The target is a bacterial ABC transporter related protein, and the sequence shown may be a single domain of it. The binder, a nanobody of 120 residues, sits on a site formed mostly of helices and loops. All structures and binding changes described here are predictions of a computational model, not experimental observations.

Target sequence: MLRVEGLWFAYPRREPTLRDISLHARAGESLCLLGPNGTGKTTLLRCILGVSPPMRGSVRLAGKDLRRLGARDRGHLVAYVPQAGETPFAFQVRDLVLMGRIPYLGCGRSPTREDHRAVESALDELGIRPLANRRFNELSGGERQLTLLARALAQDARVLVLDEPTANLDYGNQIKVLRAVRSLSGRGYTVVMSSHFPNHAFLASSRVLLLRDGTLLADGPPEEVVTGERLTDLYQASVRVVAASERGQEDKEIRVCVPVLG

Starting nanobody sequence: QVQLQESGGGLVQAGGSLRLSCAASGSISSFDVTGWYRQAPGKQRELVAHSILGSNLYYADSVKGRFTISRDNAKNTVYLQMNSLKPEDTAVYYCNAMKYRPFGGFEEYWGQGTQVTVSS

Numbering runs sequentially along each chain and follows no antibody scheme. The site centres on a target loop bearing F89 and F91 and a helical stretch running from D95 to I102. In the starting design, binder V33 (CDR1), H50 and I52 (CDR2), and M98 and F106 (CDR3) gather around target F91. Binder L53 lies against target L98, M99, L105 and P111, while binder Y100 rests on target M99, I102 and R151 and hydrogen-bonds to the last of these.

Every mutation is in the binder. Each variant is built on, and compared with, the baseline, meaning the best design up to that point.

## Variant 1: F103K

F103K makes for a far worse predicted binder. In CDR3, the phenylalanine lies across target L49, V51, R74, V78 and Y80, a largely nonpolar patch. The lysine keeps only V51 and brings its positive charge close to target R74, and binder F106 also loses its contact with target F91. Charge repulsion, with nothing to make up for the lost packing, is a likely cause. The starting design remains the baseline.

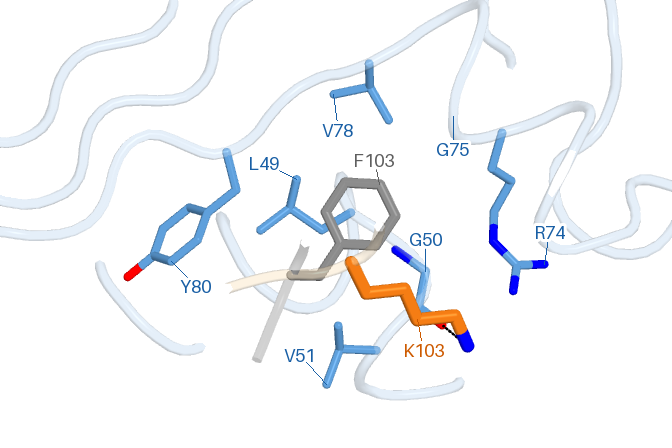
F103K, with the old side chain in gray, the new one in orange and target residues, including L49, V51, R74 and Y80, in blue. Throughout, dashed lines are the polar contacts of just the one model drawn; a bond that most other predictions lack is treated as absent in the text.

## Variant 2: Y58D

Y58D makes the nanobody bind the target better in the model. The CDR2 tyrosine packs against target R135, whereas the aspartate forms a salt bridge with it. Elsewhere, the backbone of binder Y59 gains a hydrogen bond to R135, framework residue L47 meets target A90, and binder E108 meets target F89. The aspartate also sits near the like-charged target D95, but the new interactions appear to outweigh that cost. Y58D enters the baseline.

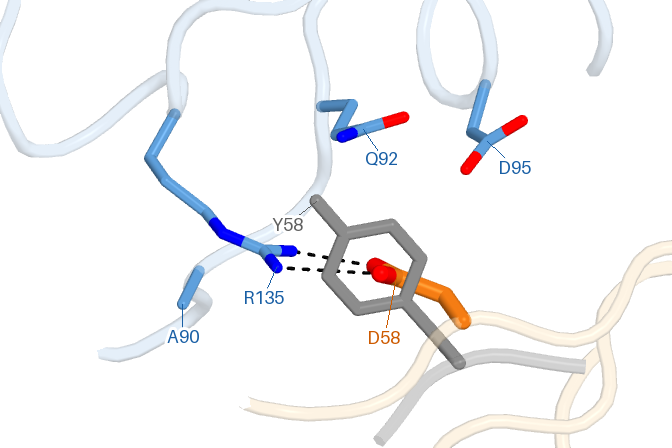
Y58D beside target A90, Q92, D95 and R135.

## Variant 3: D32L

For D32L, predicted affinity is sharply down. The CDR1 aspartate only grazes target I102, and the leucine packs against it, which looks like a good hydrophobic match. However, binder L53 loses its own contact with I102. The leucine may displace a neighbour instead of adding to the interface, though this hardly explains so large a drop. D32 is retained.

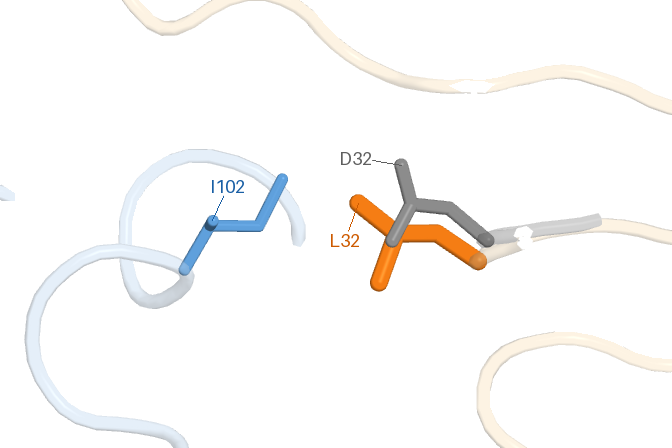
D32L beside target I102.

## Variant 4: I52L

The calculations indicate that I52L disfavors complex formation. The CDR2 isoleucine contacts target F91 and D95; the leucine keeps D95 but exchanges F91 for M99. The two side chains are equal in size and differ in where they branch, so the shape of isoleucine probably suits the F91 ring better. The baseline keeps I52.

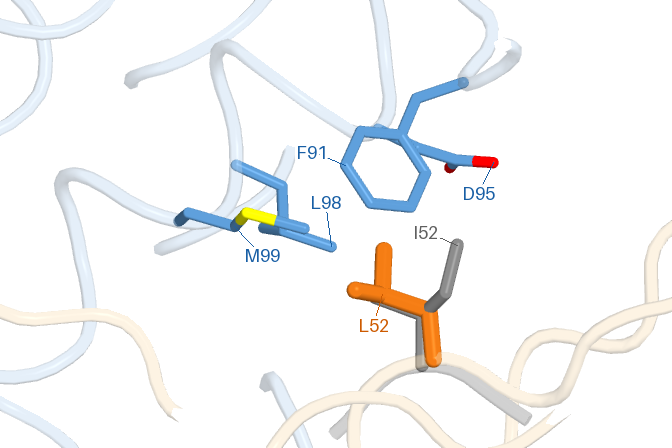
I52L among target F91, D95, L98 and M99.

## Variant 5: F106I+E108H

With F106I+E108H, modelled binding moves downward from the baseline. In CDR3, F106 nestles among target F89, F91, L96 and M99, whereas the smaller isoleucine just brushes F91 and L96. Binder position 108 contacts target F89 as either glutamate or histidine. Removing the aromatic ring from this hydrophobic cluster is the more likely cause, although the two mutations are not separated. Neither is kept.

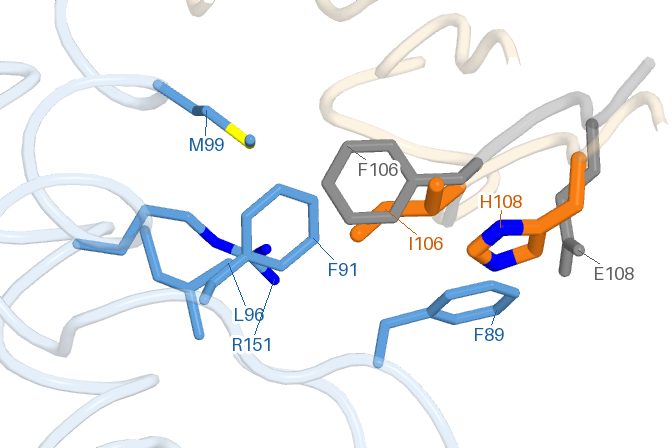
F106I+E108H, with target F89, F91, L96, M99 and R151.

## Variant 6: S55H+N56W

S55H+N56W is expected to lower affinity greatly. Both CDR2 positions gain packing: H55 rests on target S110, which the serine only skims, and W56 trades the asparagine's hydrogen bond to target D95 for contacts with target L98, P111 and H116. Binder W110 also reaches target F89. Across the interface, however, binder Y100 loses target M99 along with its packing and hydrogen bond to target R151. The added bulk may lever the nanobody away from these interactions. The pair is discarded.

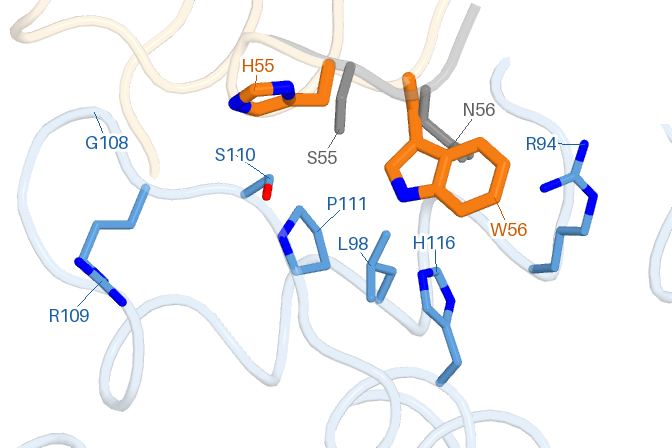
S55H+N56W near target L98, S110, P111 and H116.

## Variant 7: R101L+F103D

R101L+F103D makes for a better predicted binder. CDR3 position 101 has no persistent target contact before or after. At position 103, the aspartate gives up the phenylalanine's contacts with target L49, V51 and V78, keeps Y80 and forms a salt bridge with target R46. Binder P102 takes over V51, and the backbone of binder G104 gains a hydrogen bond to target R151.

Taken with F103K, this suggests that the ring is dispensable and that the nearby arginines favor a negative charge over a positive one. Removing the binder's own arginine could also help, so the gain belongs to the pair. Both mutations join Y58D in the baseline.

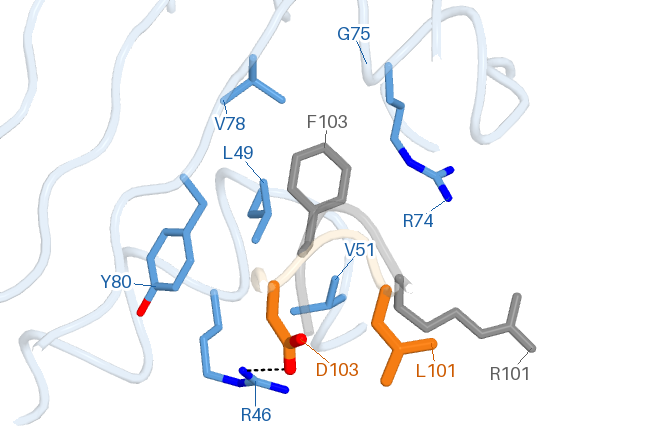
R101L+F103D, with target R46, L49, V51, V78 and Y80.

## Variant 8: E107R

E107R leaves the nanobody binding about as well as before in the model. Neither side chain at this CDR3 position makes lasting contact with the target, which probably explains why even a charge reversal has so little effect. The baseline keeps E107.

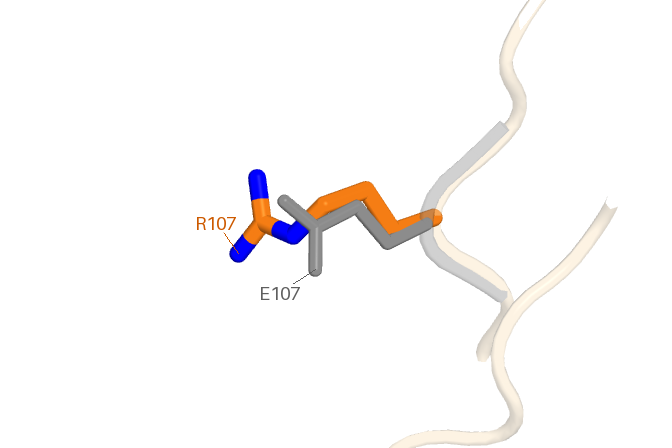
E107R, with no target residue close enough to be drawn.

## Variant 9: S29L+N56I

For S29L+N56I, predicted affinity is up. CDR1 position 29 has no regular target contact as serine or leucine. In CDR2, the isoleucine gives up the hydrogen bond to target D95 and lightly touches target D95, L98, P111 and H116. That bond is evidently not essential, and a moderately sized nonpolar residue may fit where tryptophan was too bulky. Such faint contacts do not fully explain the gain, and neither mutation can be credited alone. Both are carried forward.

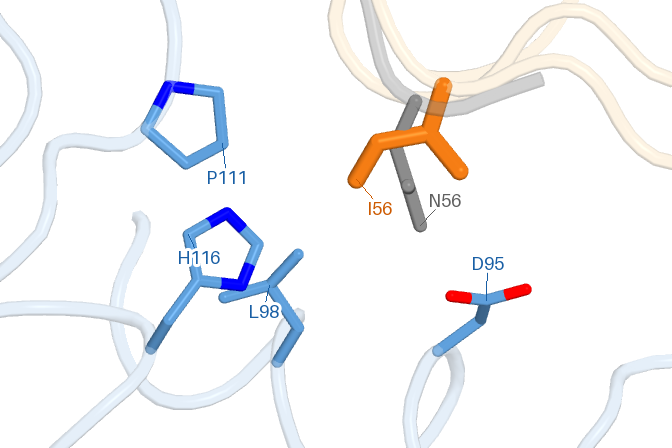
N56I near target D95, L98, P111 and H116.

## Variant 10: S55G+D58Y

The calculations indicate that S55G+D58Y makes complex formation less favorable. In CDR2, the serine skims target S110 and P111, and the glycine only S110. The restored tyrosine turns to target Q92 and D95, packing and hydrogen-bonding with both, but the salt bridge and the binder Y59 backbone bond to target R135 disappear. Binder L47 and H50 move from target A90 and F91, respectively, to F89, and binder L29 reaches target C107. The new contacts apparently do not repay the loss at R135, though the glycine may contribute. Neither mutation is adopted.

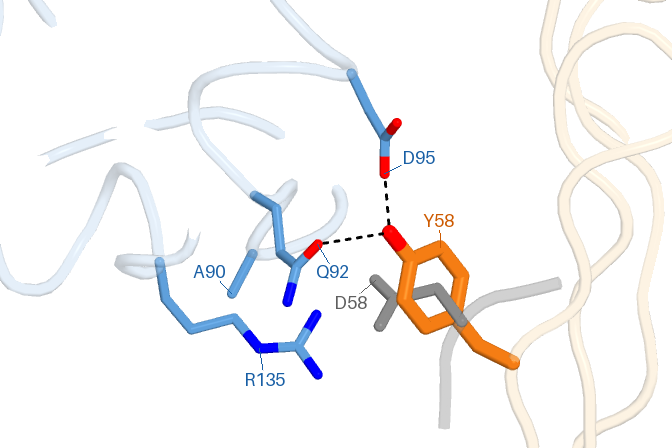
D58Y beside target A90, Q92, D95 and R135.

## Variant 11: G104P

After G104P, modelled binding moves downward. The CDR3 glycine hydrogen-bonds to target R151 through its backbone, while the proline has no stable target contact. Binder P102 also loses target V51, although binder M98 and E108 pick up target F89. Proline restricts the backbone and lacks an amide hydrogen, so it probably disturbs the loop shape that meets R151. G104 stays.

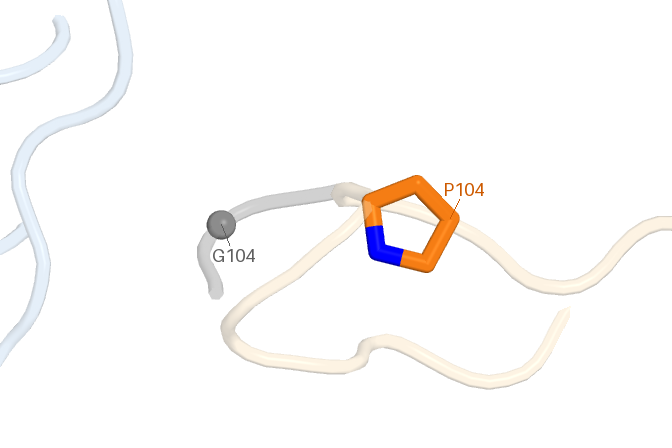
G104P, with the old binder laid onto the new pose and no target residue close enough to be drawn.

## Variant 12: D32A+L53Q

D32A+L53Q is expected to reduce affinity substantially. In this baseline, binder D32 packs against target I102, which the alanine scarcely reaches. Binder L53 spans target L98, I102, L105 and P111, and the polar glutamine keeps only L105. Binder Y100 again loses target M99 and R151. New contacts from binder I52, I56 and M98, to target M99, P111 and F89 respectively, do not compensate. Uncovering the hydrophobic surface around I102 is a plausible cause, to which either mutation could contribute. The baseline is unchanged.

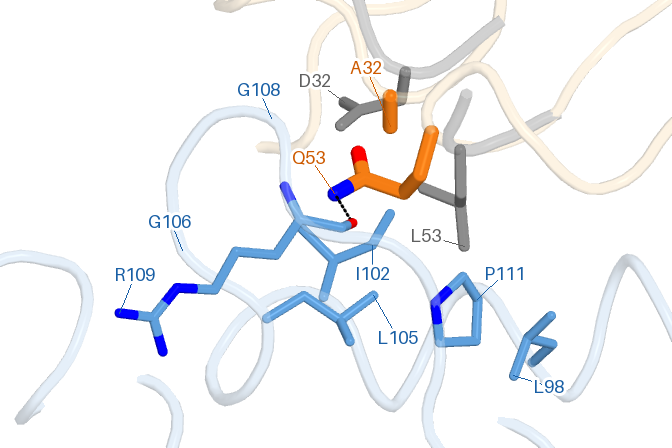
D32A+L53Q near target L98, I102, L105 and P111.

## Variant 13: F31M+E107R

F31M+E107R makes for an essentially unchanged predicted binder. Neither position 31 in CDR1 nor position 107 in CDR3 holds a target contact before or after mutation, consistent with the result for E107R alone. The pair is not carried forward.

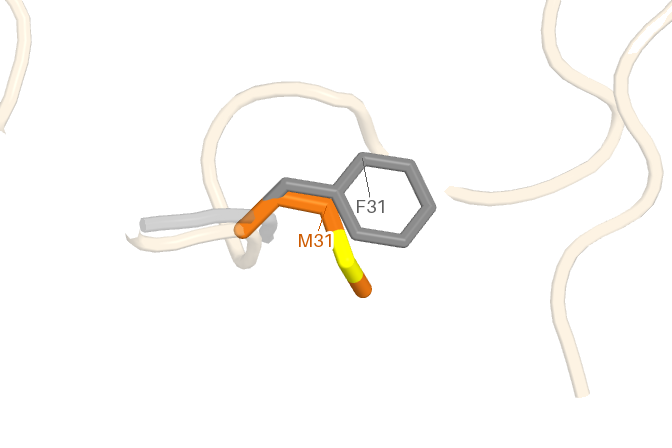
F31M, with no target residue close enough to be drawn.

## Variant 14: S55A

With S55A, the nanobody binds much as the baseline does in the model. Serine and alanine both brush target S110 and P111 from CDR2, so the hydroxyl group seems to add little. S55 is retained.

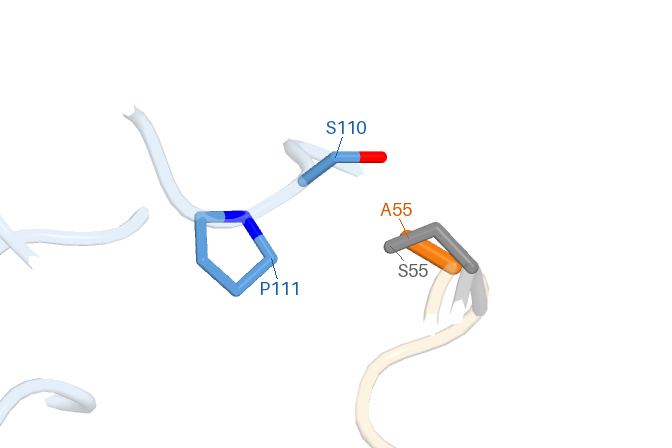
S55A beside target S110 and P111.

## Variant 15: D32G+F106V

For D32G+F106V, predicted affinity is steeply down. The glycine loses the aspartate's contact with target I102. The valine leaves the cluster of target F89, F91, L96 and M99 and merely grazes target R151. The nanobody shifts on the target: binder I52 loses F91, P102 moves from target V51 to A71, and D103 loses its salt bridge to target R46. A backbone hydrogen bond from binder D103 to target Y80 and a contact between binder M98 and target F89 appear instead. As with F106I, losing the ring probably unseats CDR3, but the share due to D32G is unknown. Neither mutation is kept.

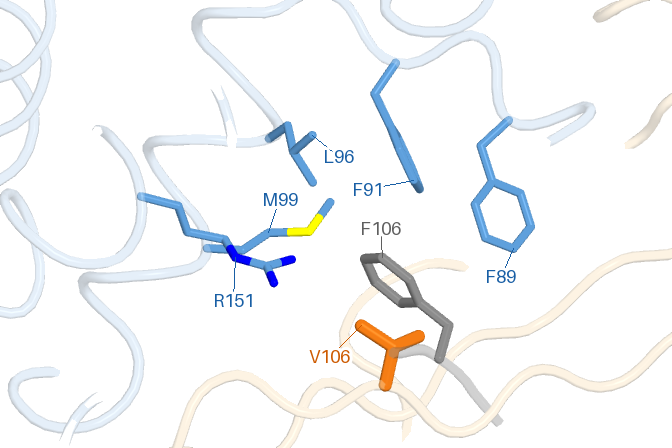
F106V, with target F89, F91, L96, M99 and R151.

## Variant 16: D58Y

The calculations indicate that D58Y disfavors complex formation. The tyrosine packs against target R135 in place of the salt bridge, and the binder Y59 backbone bond to R135 is lost. Binder L47 leaves target A90, and binder H50 moves from target F91 to F89. This reversal isolates position 58 and supports the preference for aspartate, even with target D95 nearby. D58 stays.

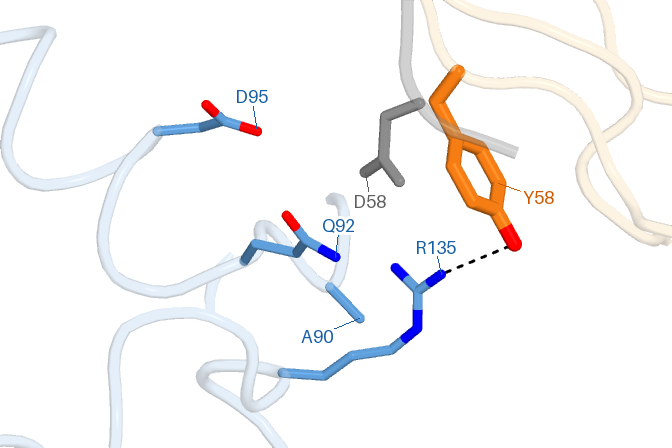
D58Y with target A90, Q92, D95 and R135.

## The resulting design and what the target favors

The best design is the baseline established by variant 9, which carries S29L+N56I+Y58D+R101L+F103D. It is predicted to bind far better than the starting nanobody, and its interface is modelled with confidence.

Final nanobody sequence: QVQLQESGGGLVQAGGSLRLSCAASGSILSFDVTGWYRQAPGKQRELVAHSILGSILDYADSVKGRFTISRDNAKNTVYLQMNSLKPEDTAVYYCNAMKYLPDGGFEEYWGQGTQVTVSS

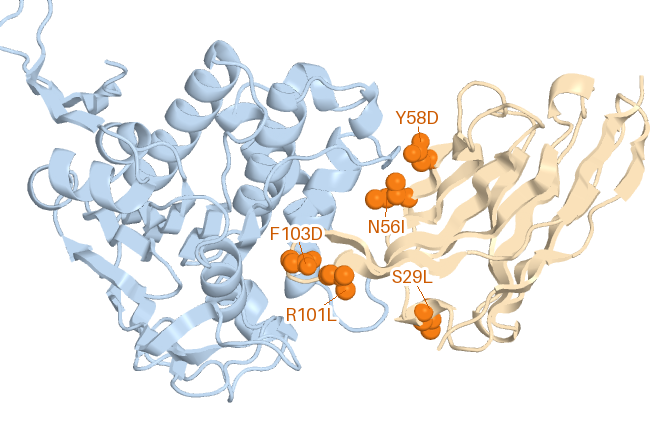
The whole final complex, with the target in pale blue, the binder in pale orange and the side chains that differ from the start as orange spheres.

The predictions favor a closely fitted hydrophobic centre. Target F91 is covered by binder V33, H50, I52, M98 and F106, with isoleucine preferred to leucine at 52 and an aromatic ring apparently needed at 106. Binder L53 supplies nonpolar packing against target L98, I102, L105 and P111, while binder Y100 bridges target M99, I102 and R151. Binder D32 is best left in place, since every variant that changes it, alone or in a pair, fares far worse.

Around this centre, the predictions favor polar partners for the target's arginines: binder D58 and the Y59 backbone for R135, D103 for R46, and Y100 and the G104 backbone for R151. They accommodate a small residue at binder position 55 and a medium-sized nonpolar one at 56, and are largely indifferent to the changes tried at 31 and 107. They argue against a positive charge at 103, proline at 104, smaller aliphatic residues at 106, and added bulk at 55 and 56 together, where new local packing comes at the expense of contacts elsewhere.